Engineer: The target is Protein ApaG: MDEQWQELKGLSVQVSEVLYVPTLEAPEEKPHPFVYFVDIINDSDEQVTLHGRKWVVREHNGETTVLEGDGIVGQRPVLPPKDRYSYNSYHVLAGSGTACGAFYGVTDSGRRVFVAIPEFGMAVPDWV
The starting minibinder is: MRVEEYRKGNEIIVIFDVNNAEEFREALREGREKERELKKEGYKAYYKFNPELKQLTVIFKKQ

Modelled complex:
Amino acid sequence: MDEQWQELKGLSVQVSEVLYVPTLEAPEEKPHPFVYFVDIINDSDEQVTLHGRKWVVREHNGETTVLEGDGIVGQRPVLPPKDRYSYNSYHVLAGSGTACGAFYGVTDSGRRVFVAIPEFGMAVPDWV
Amino acid sequence: MRVEEYRKGNEIIVIFDVNNAEEFREALREGREKERELKKEGYKAYYKFNPELKQLTVIFKKQ
Repeated sequence: MDEQWQELKGLSVQVSEVLYVPTLEAPEEKPHPFVYFVDIINDSDEQVTLHGRKWVVREHNGETTVLEGDGIVGQRPVLPPKDRYSYNSYHVLAGSGTACGAFYGVTDSGRRVFVAIPEFGMAVPDWV
Repeated sequence: MRVEEYRKGNEIIVIFDVNNAEEFREALREGREKERELKKEGYKAYYKFNPELKQLTVIFKKQ
């Protein structure tokens, strides 16, 4: 059943940093962890509760991984007007790639909203 | 940045509370420094990150 999701003016996402952290535990087939830092900014007049995410990870080898589910790092953040929620997590890749996606939520008036995650790069350094 | 250290049998477990990129970089630097020192004593380091708890854990195991 398709649900209609709307953008909310003033709700935005910044990916403020991406760190290559090869020391982190990772599967043998995807040995390249990238830690990313996200700010979800509610510069609107409405309260938003975020309850889901979708990530699309595209590796330069042509493979695409779609990750979606309930919650954001195990939380359902409530963002009052003019507030923000910040978190960080990581993706493991077989090589270099990019990520994009969306967060999903509902306003206190019951509207279903989403916010796009701007695409960011995950480049394995030349010294690897 | 808050740091806790435990000793459990032949393991040394260091837990860094990391809330932003600067703290994450600092935790990695401190973890690598401790790794270099403990390698001289036969320890191998294992790095884990728990995003829900915002914790970087470095487990040093004596071989």

Analyst: Every structure and outcome here is a model's prediction, and none has been checked by experiment.

Engineer: The first trial changes binder F to V at position 49, in strand 3, where the ring rests on target L24, N88, S89 and Y90. Is that a stronger or a weaker candidate?

Analyst: Much weaker, the model suggests, so the starting design remains the template, our best so far. No reliable bound arrangement emerges. Short, branched valine probably cannot reach across this patch.

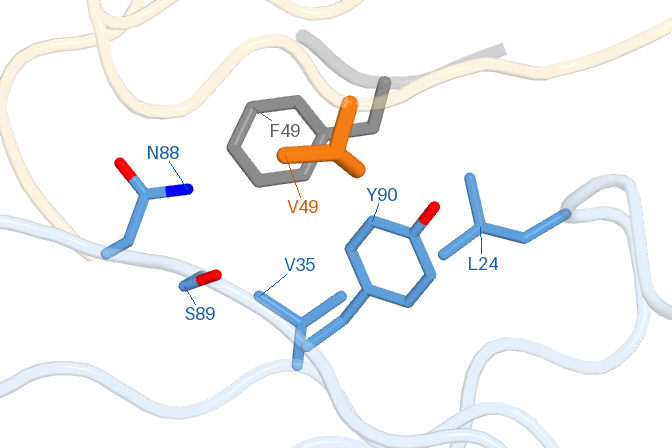
F to V at position 49 by target L24, N88 and Y90, with the old side chain gray, the new one orange and target residues blue. These views use one predicted model apiece and draw its polar contacts as dashes; a bond that most other predictions lack is treated as absent in the text.

Engineer: Binder F24, in helix 1, lies against target L19, V21, V35 and F37. Would F to A at position 24 leave binding unaffected?

Analyst: No, predicted binding drops sharply, and the template stands. The model cannot settle on a complex, probably because a methyl group leaves that hydrophobic surface uncovered.

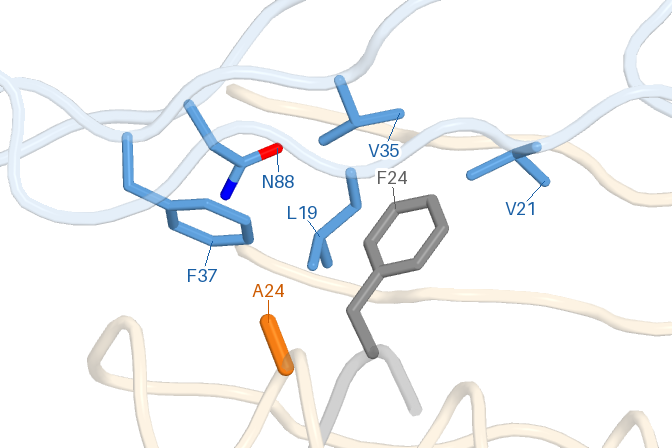
F to A at position 24, with target L19, V21, V35 and F37.

Engineer: Binder Y46, in strand 3, has no stable contact with the target. Is Y to R at position 46 an upgrade?

Analyst: Yes, a predicted upgrade, and it becomes the template. The arginine lies against target E25 and forms a salt bridge. That pairing of opposite charges, unavailable to tyrosine, likely explains the gain.

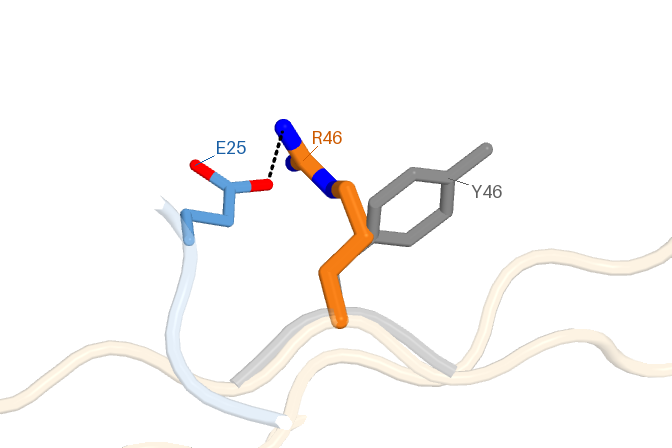
Y to R at position 46, with target E25.

Engineer: Binder E4, in strand 1, sits away from the target. True or false: E to A at position 4 boosts affinity.

Analyst: True, computed affinity goes up, and we keep the mutation. The alanine makes no contact either, though binder F49 now also reaches target V35. Any effect is presumably indirect.

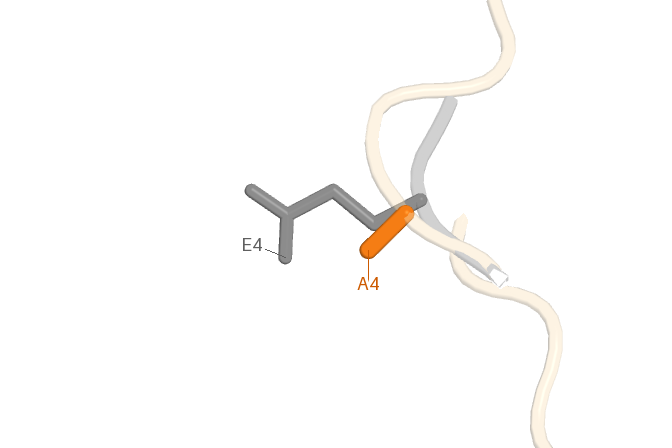
E to A at position 4, with no target residue close enough to draw.

Engineer: Binder F49 now touches target L24, V35, N88, S89 and Y90. Where does F to N at position 49 stand relative to the template?

Analyst: About level in the predictions, so it is not adopted. Asparagine keeps L24 and Y90, gives up V35 and S89, and hydrogen-bonds to N88, while binder P51 picks up target V73. The hydrogen bond may offset lost packing, something valine's side chain cannot offer.

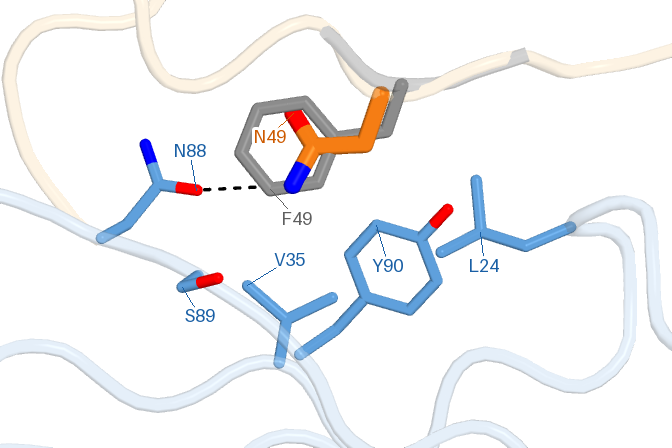
F to N at position 49, with target L24, N88 and Y90.

Engineer: Binder K8, in strand 1, has no lasting target contact. Does K to E at position 8 make a stronger or a weaker candidate?

Analyst: Stronger, by prediction, and this is the new template. Glutamate also stays clear of the target, so the contacts do not explain the improvement.

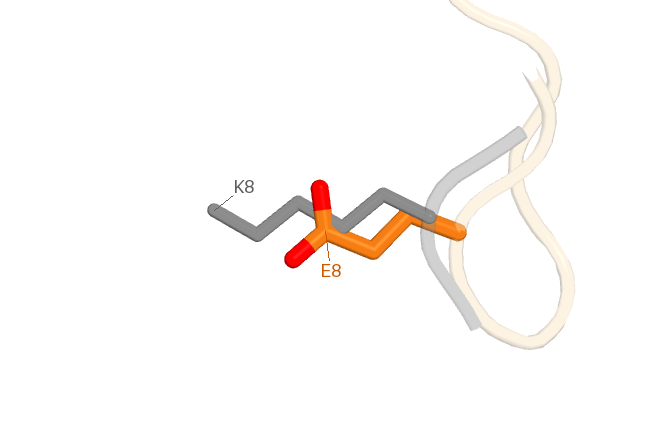
K to E at position 8, with no target residue in range.

Engineer: Now two mutations in binder helix 1: A to S at position 21 and R to A at position 32. A21 sits against target E17 and F37, and R32 grazes target T23. Is binding unaffected?

Analyst: Yes, essentially unaffected in the model, so neither is kept. Serine stays on F37 and hydrogen-bonds to E17, A32 has no stable contact, and binder F24 loses target L19. Serine seems small enough to fit, though the mutations could mask each other.

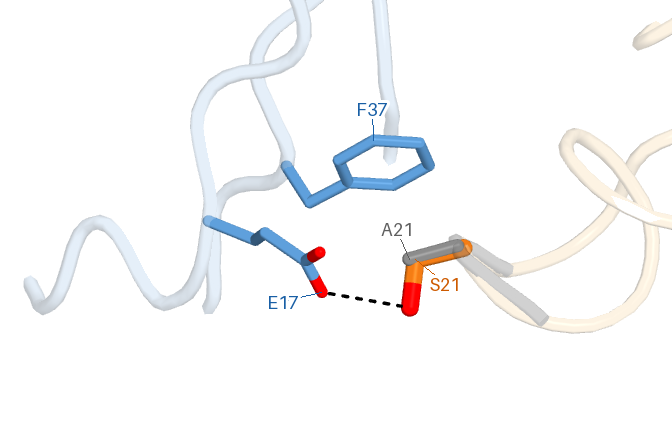
A to S at position 21, with target E17 and F37.

Engineer: Is F to L at position 24 an upgrade? The binder's ring there covers target L19, V21, V35 and F37.

Analyst: No, a large predicted downgrade, and we discard it. Leucine holds V35 and F37 but loses L19 and V21. Being hydrophobic is apparently not enough without the breadth to span the patch.

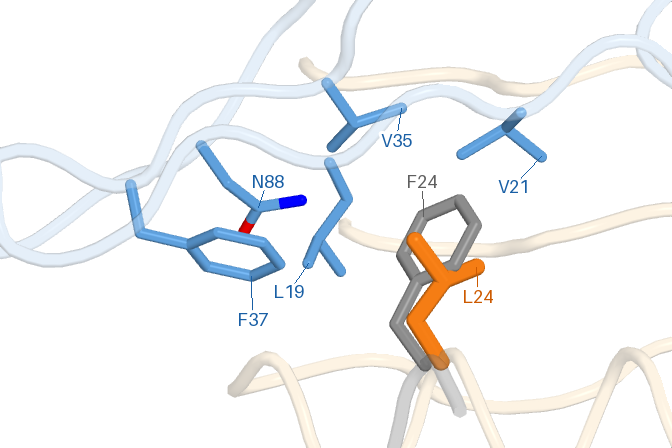
F to L at position 24, with target L19, V21, V35 and F37.

Engineer: Binder Y47, in strand 3, rests on target T23 and L24 and makes a backbone-to-backbone hydrogen bond with target E25. Binder K54, in strand 4, brushes target S86. True or false: Y to K at position 47 with K to L at position 54 boosts affinity.

Analyst: False; predicted affinity falls steeply, and both are dropped. K47 keeps tyrosine's contacts and adds a hydrogen bond to T23, while L54 settles against target N88. These contacts do not account for the loss, and neither mutation can be blamed alone.

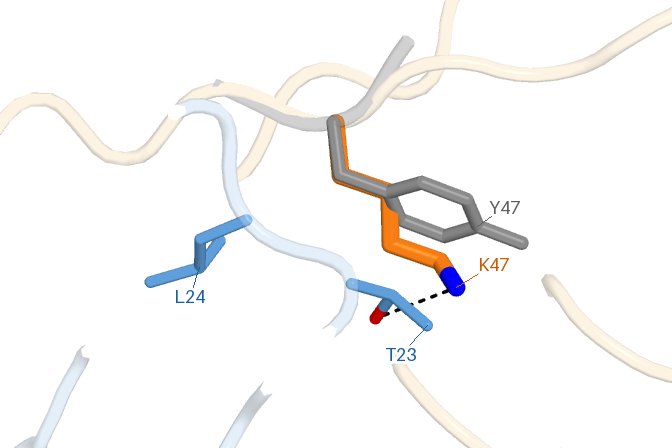
Y to K at position 47, with target T23 and L24.

Engineer: Binder L56, in strand 4, only skims target L24. Where does L to N at position 56 stand?

Analyst: Behind the template, as modelled, so leucine stays. Asparagine loses even that light contact. Leucine may also support the binder's own core, a job a polar amide does poorly.

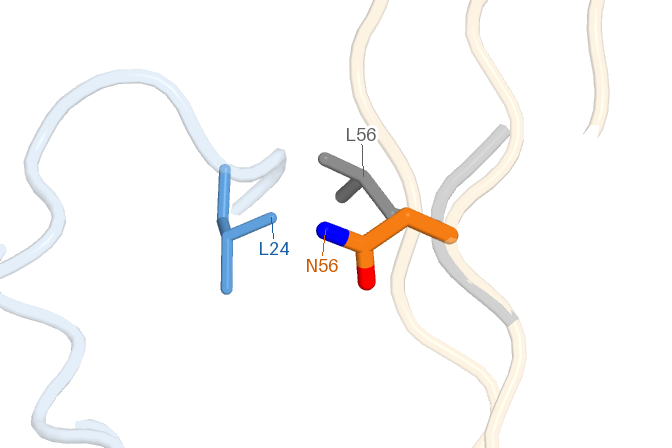
L to N at position 56, with target L24.

Engineer: Take F to K at position 24, replacing the binder ring that meets target L19, V21, V35 and F37. Stronger or weaker?

Analyst: Far weaker, the model indicates, and the template is unchanged. No dependable complex is found. Lysine is long but narrow, and would probably bury a charge among nonpolar side chains.

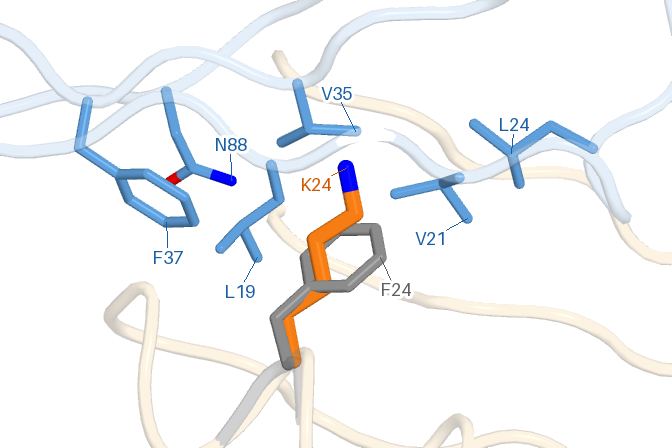
F to K at position 24, laid onto the earlier design's pose, with target L19, V21, V35 and F37.

Engineer: Binder A21 touches target E17 and F37. Would A to R at position 21 leave binding unaffected?

Analyst: No, binding is predicted to drop a long way, so alanine stays. Arginine keeps both contacts and hydrogen-bonds to target S16, but binder F24 loses target L19. Its bulk may push the helix out of place, outweighing the new bond.

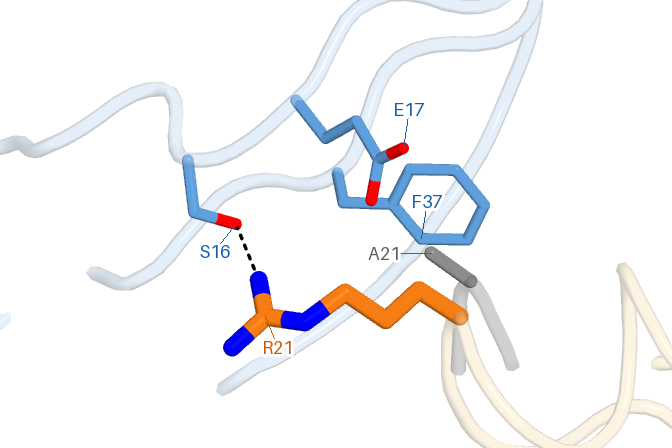
A to R at position 21, with target S16, E17 and F37.

Engineer: Is Y to R at position 47 an upgrade? The binder's tyrosine lies on target T23 and L24, its backbone bonded to target E25.

Analyst: No, more of a sidegrade in the predictions, and it is not kept. Arginine preserves all of that, although binder F24 loses target V21. The backbone bond needs no particular side chain, which may explain the tolerance. This casts some suspicion on position 54 in the earlier pair, but arginine is not lysine.

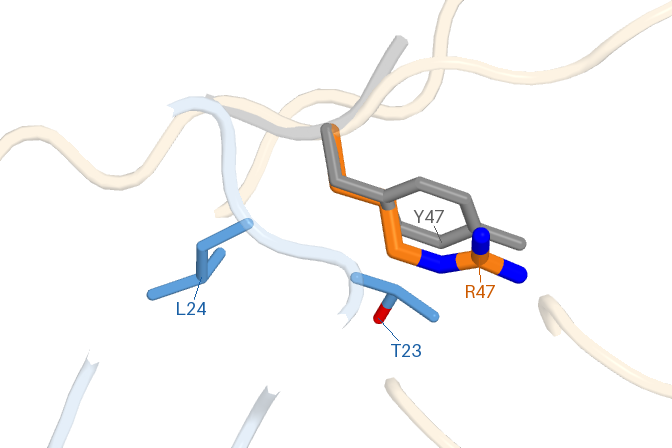
Y to R at position 47, with target T23 and L24.

Engineer: True or false: A to D at position 21, where the binder's methyl meets target E17 and F37, boosts affinity.

Analyst: False; modelled affinity goes far down, and the template holds. No convincing placement on the target appears. Aspartate would set a negative charge beside E17 and against a nonpolar ring, both likely unfavorable.

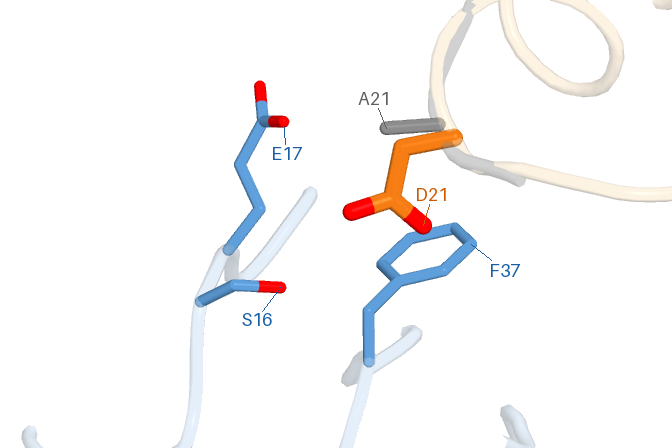
A to D at position 21, laid onto the earlier design's pose, with target S16, E17 and F37.

Engineer: Consider F to W at position 24 with R to K at position 25, in binder helix 1. F24 covers target L19, V21, V35 and F37, while R25 touches L19 and forms a salt bridge with target E17. Where does this variant stand?

Analyst: Ahead, by prediction, and both enter the template. Tryptophan keeps L19, V35 and F37, trades V21 for target L24, and hydrogen-bonds to target N88. Lysine retains the salt bridge but leaves L19. Binder A21 loses E17, and binder F49 loses V35. The broad indole with its NH donor is a plausible cause, but the credit belongs to the pair.

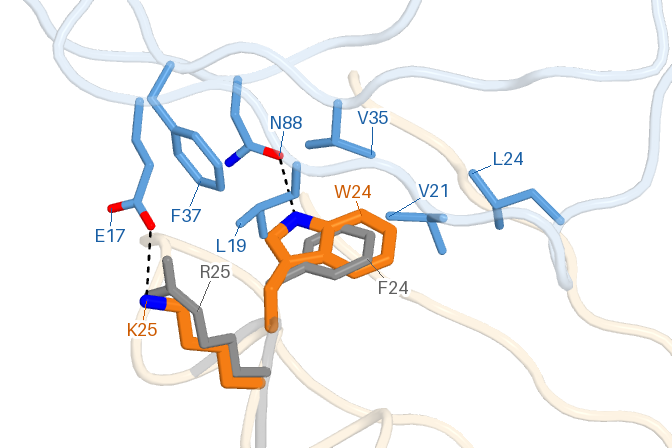
F to W at position 24 and R to K at position 25, with target E17, L19, L24, V35, F37 and N88.

Engineer: Binder N19, in a loop, makes glancing contact with target N88. Is N to Q at position 19 stronger or weaker?

Analyst: Neither; it seems equivalent in the model, so asparagine stays. Glutamine likewise just brushes N88, and its extra length apparently finds nothing useful.

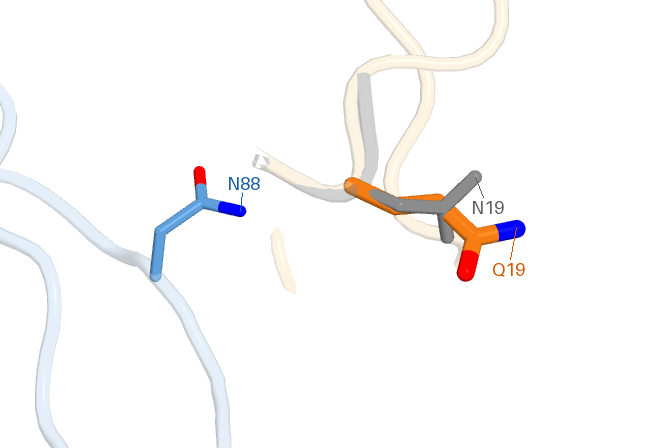
N to Q at position 19, with target N88.

Engineer: Binder R32, in helix 1, has no persistent target contact in this template. Does R to E at position 32 leave binding unaffected?

Analyst: Yes, predicted binding is essentially the same, and we keep arginine. Glutamate makes no contact either, though binder K54 gains a hydrogen bond to the backbone of target S86. Position 32 is probably too peripheral for its charge to matter.

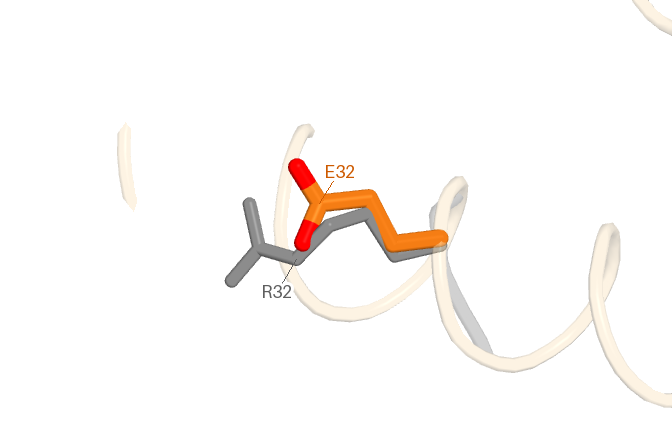
R to E at position 32, with no target residue near enough to show.

Engineer: Binder A21 now rests only on target F37. Is A to P at position 21 an upgrade?

Analyst: No, a computed sidegrade, and it is not carried forward. Proline touches F37 and target E17. It is compact and uncharged, like alanine and serine, and its place near the start of the helix may spare it the usual helix-breaking cost.

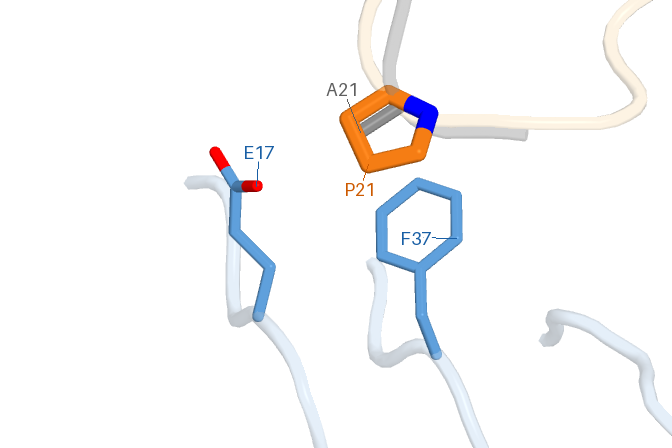
A to P at position 21, with target E17 and F37.

Engineer: Binder W24 contacts target L19, L24, V35 and F37 and hydrogen-bonds to target N88. True or false: W to Y at position 24 boosts affinity.

Analyst: False; predicted affinity falls heavily, so tryptophan stays. Tyrosine keeps L19, V35 and F37 but loses L24 and the hydrogen bond. Binder A21, K25 and F49 pick up target E17, L19 and V35 respectively, without making up for it. Since phenylalanine served earlier, ring size alone seems an incomplete explanation; the hydroxyl may sit badly here.

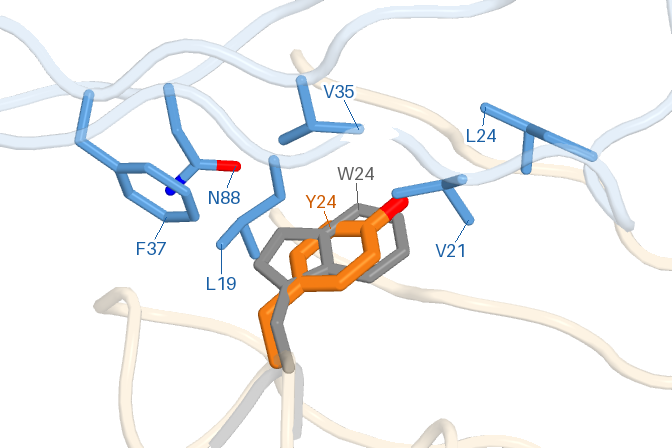
W to Y at position 24, with target L19, L24, V35, F37 and N88.

Engineer: Which design is best overall?

Analyst: The one carrying E to A at position 4, K to E at position 8, F to W at position 24, R to K at position 25 and Y to R at position 46. It is predicted to bind far better than the start, with a confidently modelled interface.
Its sequence is: MRVAEYREGNEIIVIFDVNNAEEWKEALREGREKERELKKEGYKARYKFNPELKQLTVIFKKQ

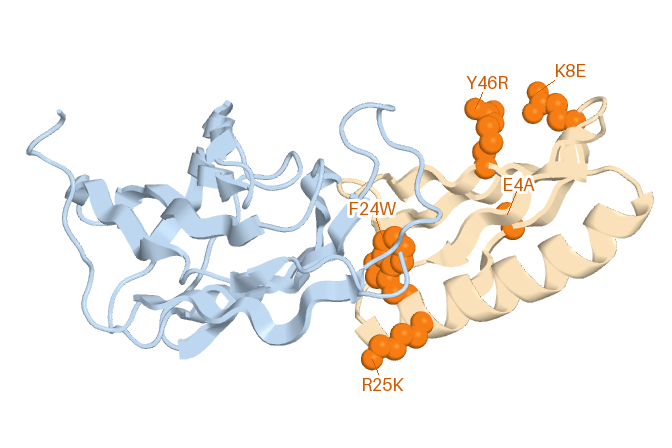
The whole final complex, with the target pale blue, the binder pale orange and side chains that differ from the start as orange spheres.

Engineer: What does this target want from a binder?

Analyst: In helix 1, the predictions favor a broad aromatic at position 24 over target L19, V35 and F37, ideally tryptophan reaching N88, alongside lysine at 25 pairing with target E17. Position 21 suits a small, uncharged residue against F37, and binder L28 covers target V21.

In strand 3, they favor positive charge near target E25, supplied by R46 and K48, with the backbone of 47 bonded to that same residue. Position 49 takes phenylalanine or asparagine against target L24, N88 and Y90, and binder P51 and E52 extend the interface toward target V73 and G74. Away from the interface, alanine at 4 and glutamate at 8 are favored for unclear reasons.

The predictions argue against alanine, leucine, lysine or tyrosine at 24, arginine or aspartate at 21, valine at 49, asparagine at 56, and lysine at 47 combined with leucine at 54.